Scientist: The target is a bacterial STAS domain-containing protein.

Its sequence: MSEEFSLTHQVDDTVLIIRTNGYLNDLGAEQVDEICSEHLEKSINKIVINLEQSPLINSIGISILIGVIEAIEESEGALAFTNLTPTNRKTFEMMGLLQFAQPFDKEEEAVAKFKG

The starting antibody Fv: VH: EVQLVESGAEVKKPGSSVKVSCKASGYTFNDYAYHWVRQAPGQGLEWMGGIIPLFGIIYYAQKFQGRVTITADESTSTAYMELSSLRSEDTAVYYCARSDWSDLARLDVWGQGTTVTVSS VL: QSALTQPASVSGSLGQSVTISCTGTSSDVVAYIPISWYQQHPGKAPNLMIYEDNRASGVSNRFSGSKSGNTASLTISGLQAEDEADYYCSSEISVFVNVFGGGTKLTVL

Predicted complex (target, then binder):
Amino acid sequence: MSEEFSLTHQVDDTVLIIRTNGYLNDLGAEQVDEICSEHLEKSINKIVINLEQSPLINSIGISILIGVIEAIEESEGALAFTNLTPTNRKTFEMMGLLQFAQPFDKEEEAVAKFKG
Amino acid sequence: EVQLVESGAEVKKPGSSVKVSCKASGYTFNDYAYHWVRQAPGQGLEWMGGIIPLFGIIYYAQKFQGRVTITADESTSTAYMELSSLRSEDTAVYYCARSDWSDLARLDVWGQGTTVTVSS
Amino acid sequence: QSALTQPASVSGSLGQSVTISCTGTSSDVVAYIPISWYQQHPGKAPNLMIYEDNRASGVSNRFSGSKSGNTASLTISGLQAEDEADYYCSSEISVFVNVFGGGTKLTVL
């Protein structure tokens, strides 16, 4: 039985934590974008995206994440990606996503940074 | 007019190299990625690799890793593919195609194809 | 082996409809990746027809794309002689790794 893309999210203090599961394509990345937009409207602009369960991403997914980064940057927020595979980390770095967004090995490190 | 124009047909000896050019016109070169796809006689399409000039990202299909070099020159709006150590199995039509960098599966404009014949 | 499998050939009569399938060899991947369809007449470059369920500019509404589970489908209605060609599906199966299906020869009877 195949698993469809899913995500969970929670607000821990003032930090939005998004955990994705599955292929981060247009449909998946659009869900991330929607959750981010909803919280930005509530002035929650410190966001952690945990990709531990999303090792596969395509170019459309990355394009949407770039739009998410731009929205968070416009709100003067902060974004972290956690649990990037080495391949995804290199791709994000080369495409400039990591100039604004901060990479962390583990979710708890990113959350601690944004709370502190 | 949006188009990709490839360099002319080539006849090559085994062991040599070929470099095919793909000149873009009618749009902003760096807004797109450029792909190389070949087709041996009577065979299907085979993706070889591509380049996203905006990000400096270059890809090679595993089969061609080590023999193919893909480059781009923004100043002349031209992408290039060079295949080395040619053998008879490399006889094919070589197409260039473009895609939006954010939708790499959608090859919306194709060059006319460059026939490369490898024979002794 | 290609990650996308197509039947080698399909046929249909003038005025009828045919469907060409494109199935992923890895379960679940096709359901969630964009699939593009190309038409290639002999001696010509491929021509983009469909990306997902959208027709490329200038493509007849007789061509439509759909997906169900791990299979994408190209449907051609009102078959015409000029539809006789090779058809390829394609996708980005991982970041910047593209693949074509093996191709399907459509014969119009």

Where is the site?

Colleague: It spans helices and neighbouring loops. All structures and binding outcomes here are computed rather than measured. Numbering is sequential along each chain; H: and L: mark the antibody's heavy and light chains, and unprefixed residues are the target's.

Scientist: The first step is H:W101Y, in CDR-H3, where tryptophan rests against Ser63, Ile66 and Met95. Summarise the binding consequence.

Colleague: Greatly reduced predicted binding, with no reliable pose. Tyrosine probably cannot cover this helical patch as the larger ring does.

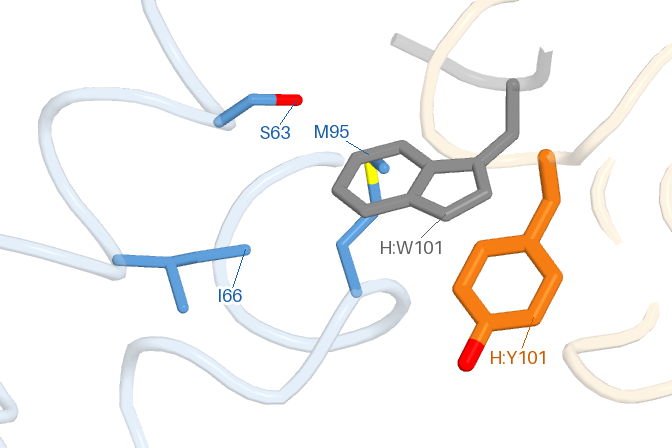
H:W101Y beside Ser63, Ile66 and Met95, with the old side chain gray, the new orange and target residues blue. Each close-up shows one of several predicted models, with close polar atoms joined by dashes; a bond that most other predictions lack is treated as absent in the text.

Scientist: In CDR-L3, L:Glu92 contacts Asn58 and hydrogen-bonds to Ser59's backbone and side chain. Is L:E92H a downgrade?

Colleague: Yes, a predicted downgrade. Its placement is uncertain, but histidine may be unable to reproduce the carboxylate's hydrogen bonds.

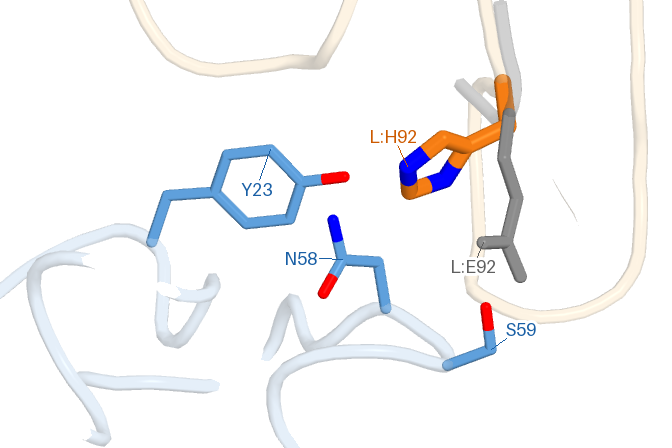
L:E92H laid onto the earlier pose, with target Tyr23, Asn58 and Ser59.

Scientist: Nearby, L:Ser94 only grazes Leu56 and Ile57. Could L:S94R cost some grip?

Colleague: No, the modelled grip tightens, making this the best design so far. Arginine lies against Leu56, L:Ile93's backbone gains a hydrogen bond to Tyr23, and L:Val95 meets Ser59. The longer side chain may help seat the whole loop.

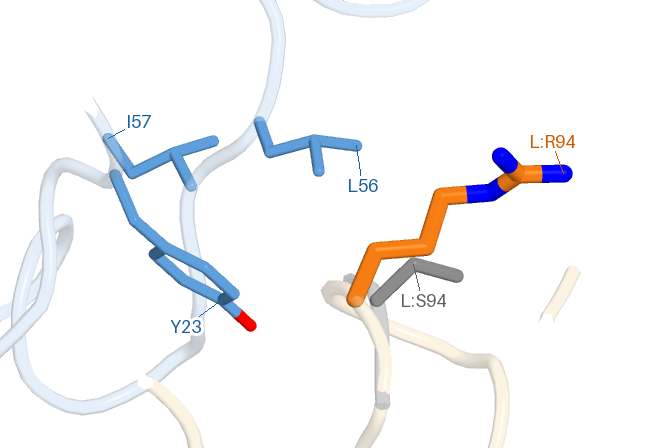
L:S94R with target Tyr23, Leu56 and Ile57.

Scientist: H:Phe55, in CDR-H2, touches Met95. What affinity change is expected for H:F55S?

Colleague: A large predicted decrease, and no dependable pose. Small, polar serine presumably loses the ring's hydrophobic contact with methionine.

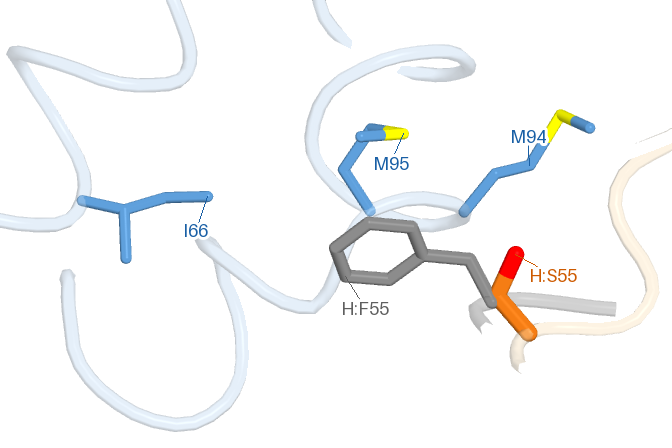
H:F55S with target Ile66, Met94 and Met95.

Scientist: In CDR-H3, H:Asp103 sits against Ile60. What does H:D103N do to binding?

Colleague: It enhances predicted binding and is carried forward. Asparagine keeps the Ile60 contact, and a neutral amide is probably easier than a charge to bury beside a hydrophobic residue.

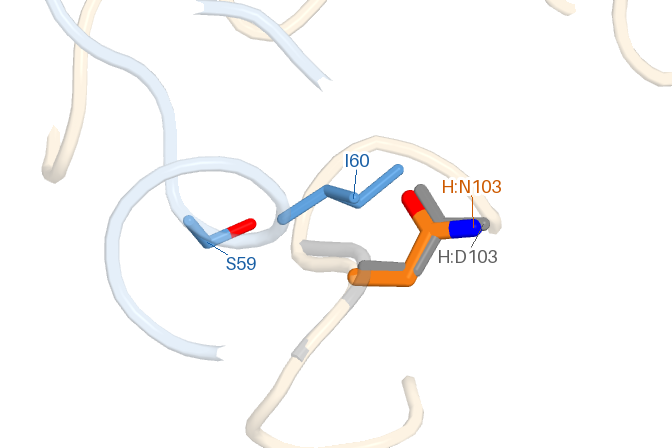
H:D103N with target Ser59 and Ile60.

Scientist: H:Ile57, in CDR-H2, contacts Met94 and Met95. Should H:I57A be considered a downgrade from the best design so far?

Colleague: No, a predicted upgrade, and it is kept. Alanine retains Met94, while H:Ile52 takes over the Met95 contact. Less bulk may let the loop settle more comfortably.

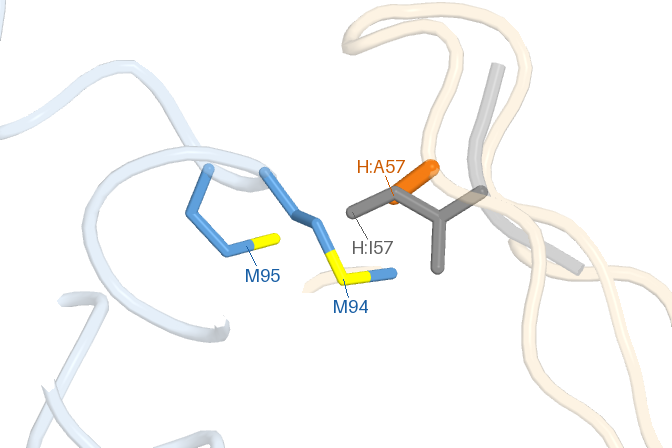
H:I57A with target Met94 and Met95.

Scientist: Could H:I52R, replacing that CDR-H2 isoleucine on Met95, loosen the grip?

Colleague: Yes, the computed grip loosens sharply, and no pose is trustworthy. A long, charged side chain likely fits poorly against this nonpolar patch.

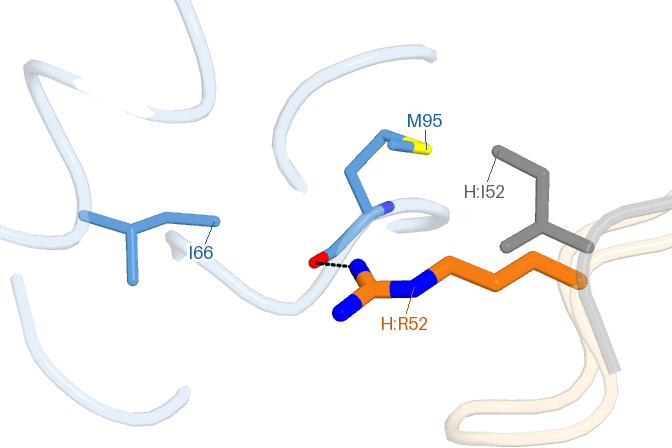
H:I52R with target Ile66 and Met95.

Scientist: Back in CDR-H3, H:Asn103 touches Ile60. How is affinity expected to move with H:N103M?

Colleague: It is predicted to fall. Methionine still meets Ile60, H:Ser102's backbone gains a hydrogen bond to Ser59, and L:Tyr32 reaches Glu4. However, H:Ile52 loses Met95 and H:Trp101 loses Ile66. The extra length may shift the heavy chain off more valuable contacts.

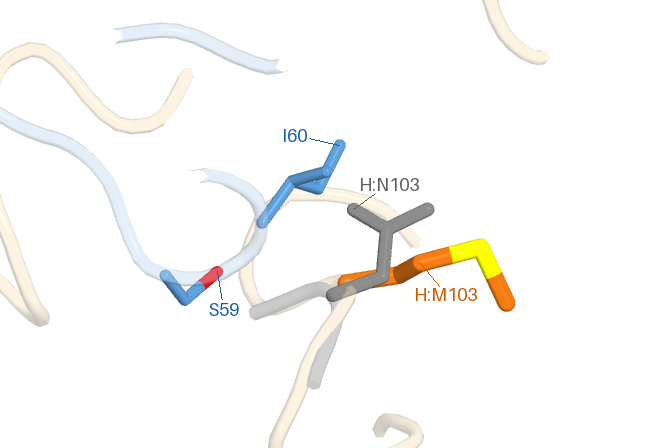
H:N103M with target Ser59 and Ile60.

Scientist: L:R94F replaces the CDR-L3 arginine lying on Leu56. Summarise its effect.

Colleague: Reduced predicted binding, so arginine stays. Phenylalanine also touches Leu56, and the contacts do not explain the difference.

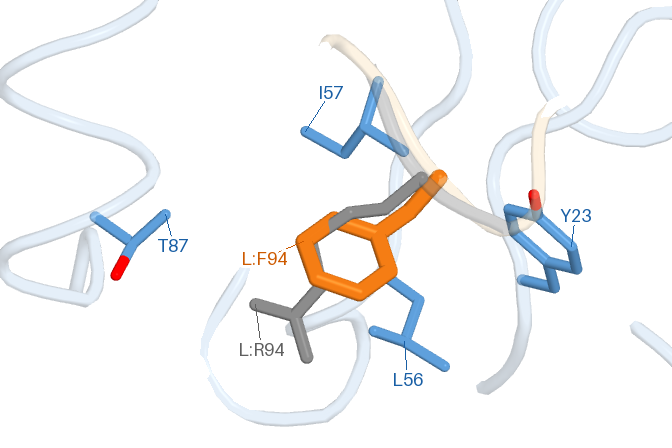
L:R94F with target Tyr23, Leu56, Ile57 and Thr87.

Scientist: L:E92D shortens the glutamate that rests on Asn58 and Ser59 and hydrogen-bonds to the latter. Is that a downgrade?

Colleague: Yes, a large one in the predictions. Aspartate keeps the hydrogen bonds but loses the packing, and L:Val95 no longer nestles against Ile57. A shorter reach may force the loop to adjust, so keeping the charge seems insufficient.

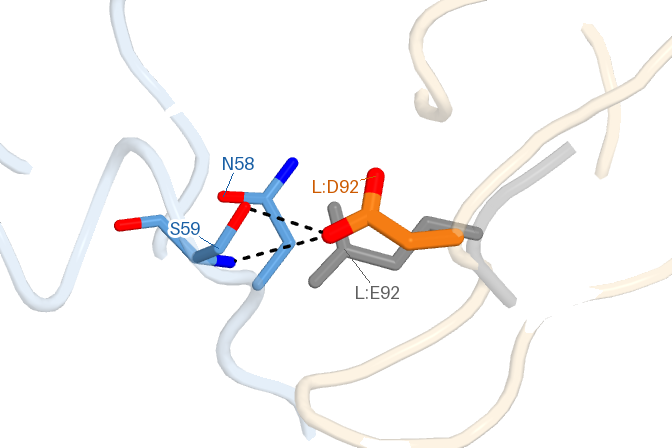
L:E92D with target Asn58 and Ser59.

Scientist: L:Phe96, also in CDR-L3, covers Thr91, Met94 and Met95. Could L:F96L cost some grip?

Colleague: Yes, the modelled grip loosens. Leucine makes no lasting target contact; although hydrophobic, it is probably too small to span the gap.

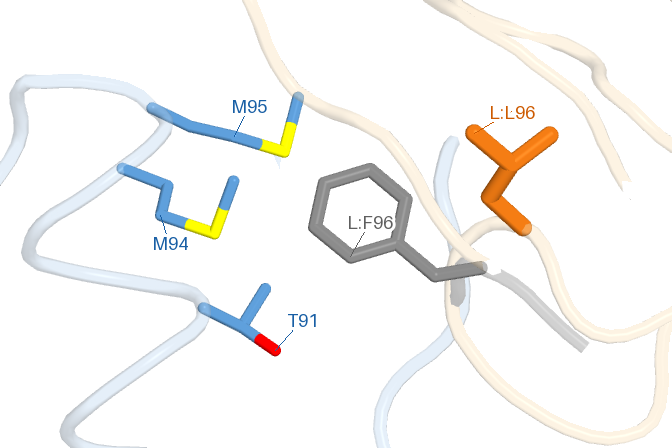
L:F96L with target Thr91, Met94 and Met95.

Scientist: This step applies H:W101Y to the best design so far, where tryptophan still touches Ser63, Ile66 and Met95. What is the expected affinity change?

Colleague: Again a large predicted decrease, without a convincing pose. The retained mutations apparently cannot compensate for the smaller ring.

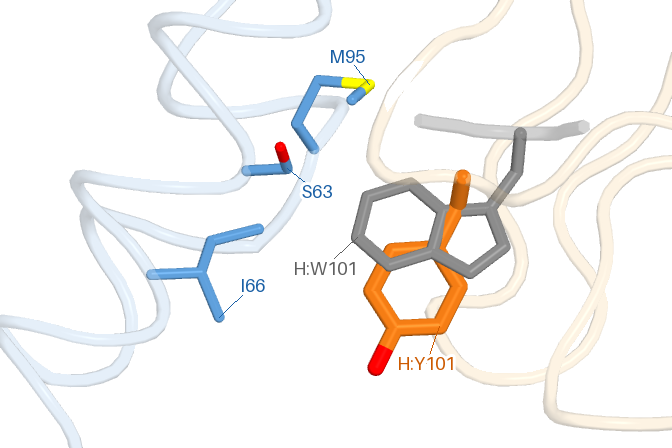
H:W101Y with target Ser63, Ile66 and Met95.

Scientist: In CDR-L1, L:Asp28 touches Met1 and hydrogen-bonds to the backbone of Met1 and Ser2. What follows from L:D28E?

Colleague: Essentially unaltered predicted binding, so aspartate stays. Glutamate holds no steady contact, suggesting that these bonds to the possibly flexible target terminus contribute little.

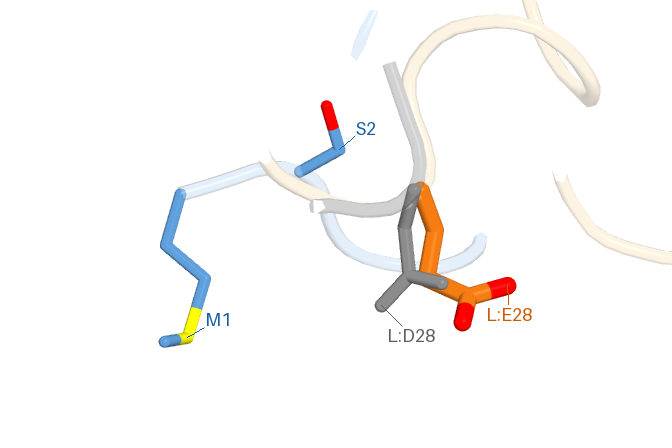
L:D28E with target Met1 and Ser2.

Scientist: L:Val95, in CDR-L3, pairs backbones with Ile57 and sits among Ile57, Asn58, Ser59 and Thr91. Does L:V95E count as a downgrade?

Colleague: Yes, a severe predicted downgrade. Glutamate keeps the Ile57 and Thr91 contacts and adds a hydrogen bond to Thr91, while L:Phe96 gains Ser59 and Ile62. But the glutamate misses Asn58 and Ser59, and L:Arg94 leaves Leu56. Burying a charge probably costs more than the new bond repays.

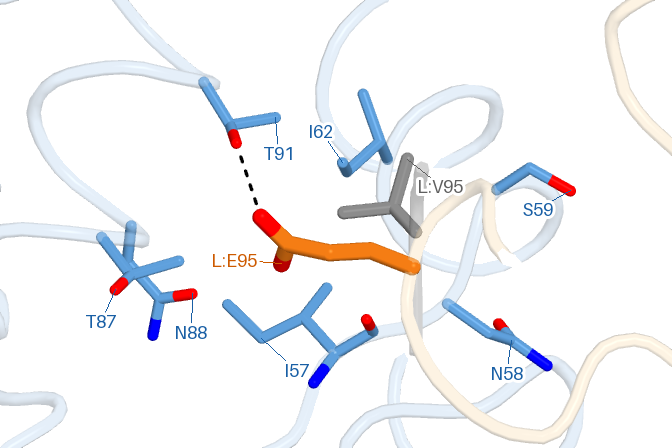
L:V95E with target Ile57, Asn58, Ser59, Ile62 and Thr91.

Scientist: L:E92L puts leucine in place of the glutamate engaging Asn58 and Ser59. Could that weaken the grip?

Colleague: Yes, the predicted grip weakens greatly. The antibody adopts a different pose, with leucine against Met94, Met95 and Gly96 and its backbone hydrogen-bonded to Gln99. Leucine's side chain cannot hydrogen-bond to Ser59, which may remove an anchor for the earlier pose.

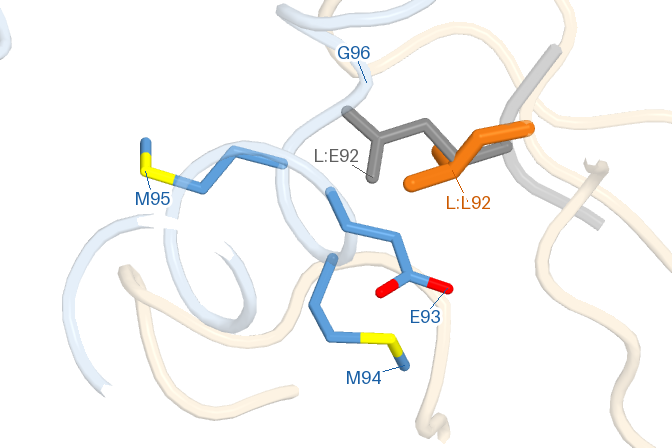
L:E92L with the old binder laid onto the new pose, beside target Glu93, Met94, Met95 and Gly96.

Scientist: Which design is best overall?

Colleague: L:S94R+H:D103N+H:I57A. It is predicted to bind far better than the start, with a confidently modelled interface.

Its sequence: VH: EVQLVESGAEVKKPGSSVKVSCKASGYTFNDYAYHWVRQAPGQGLEWMGGIIPLFGAIYYAQKFQGRVTITADESTSTAYMELSSLRSEDTAVYYCARSDWSNLARLDVWGQGTTVTVSS VL: QSALTQPASVSGSLGQSVTISCTGTSSDVVAYIPISWYQQHPGKAPNLMIYEDNRASGVSNRFSGSKSGNTASLTISGLQAEDEADYYCSSEIRVFVNVFGGGTKLTVL

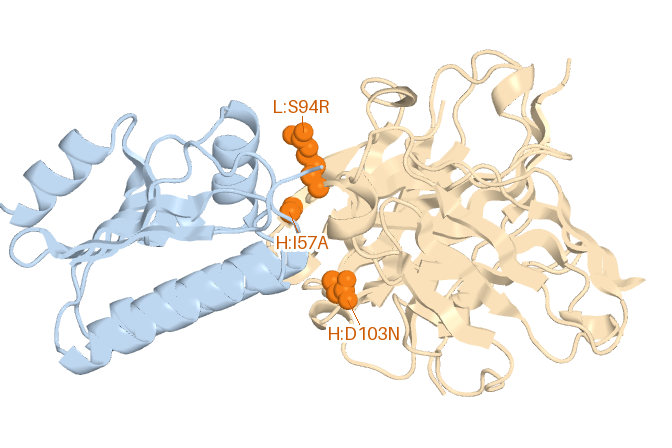
The final complex, with the target pale blue, the binder pale orange and side chains that differ from the start as orange spheres.

Scientist: What does this target want from a binder?

Colleague: The predictions favor large aromatics around Met95, namely H:Trp101, H:Phe55 and L:Phe96, supported by nonpolar H:Ile52. Along Ile57 to Ser59, they favor L:Glu92, with its full reach and hydrogen bonds, and compact, uncharged L:Val95. Around that core they prefer small H:Ala57, short and neutral H:Asn103, and L:Arg94 against Leu56.

They argue against shrinking the aromatics, putting a charge at H:52 or L:95, or replacing L:Glu92, even with aspartate. An added hydrogen bond alone is no assurance of better predicted binding.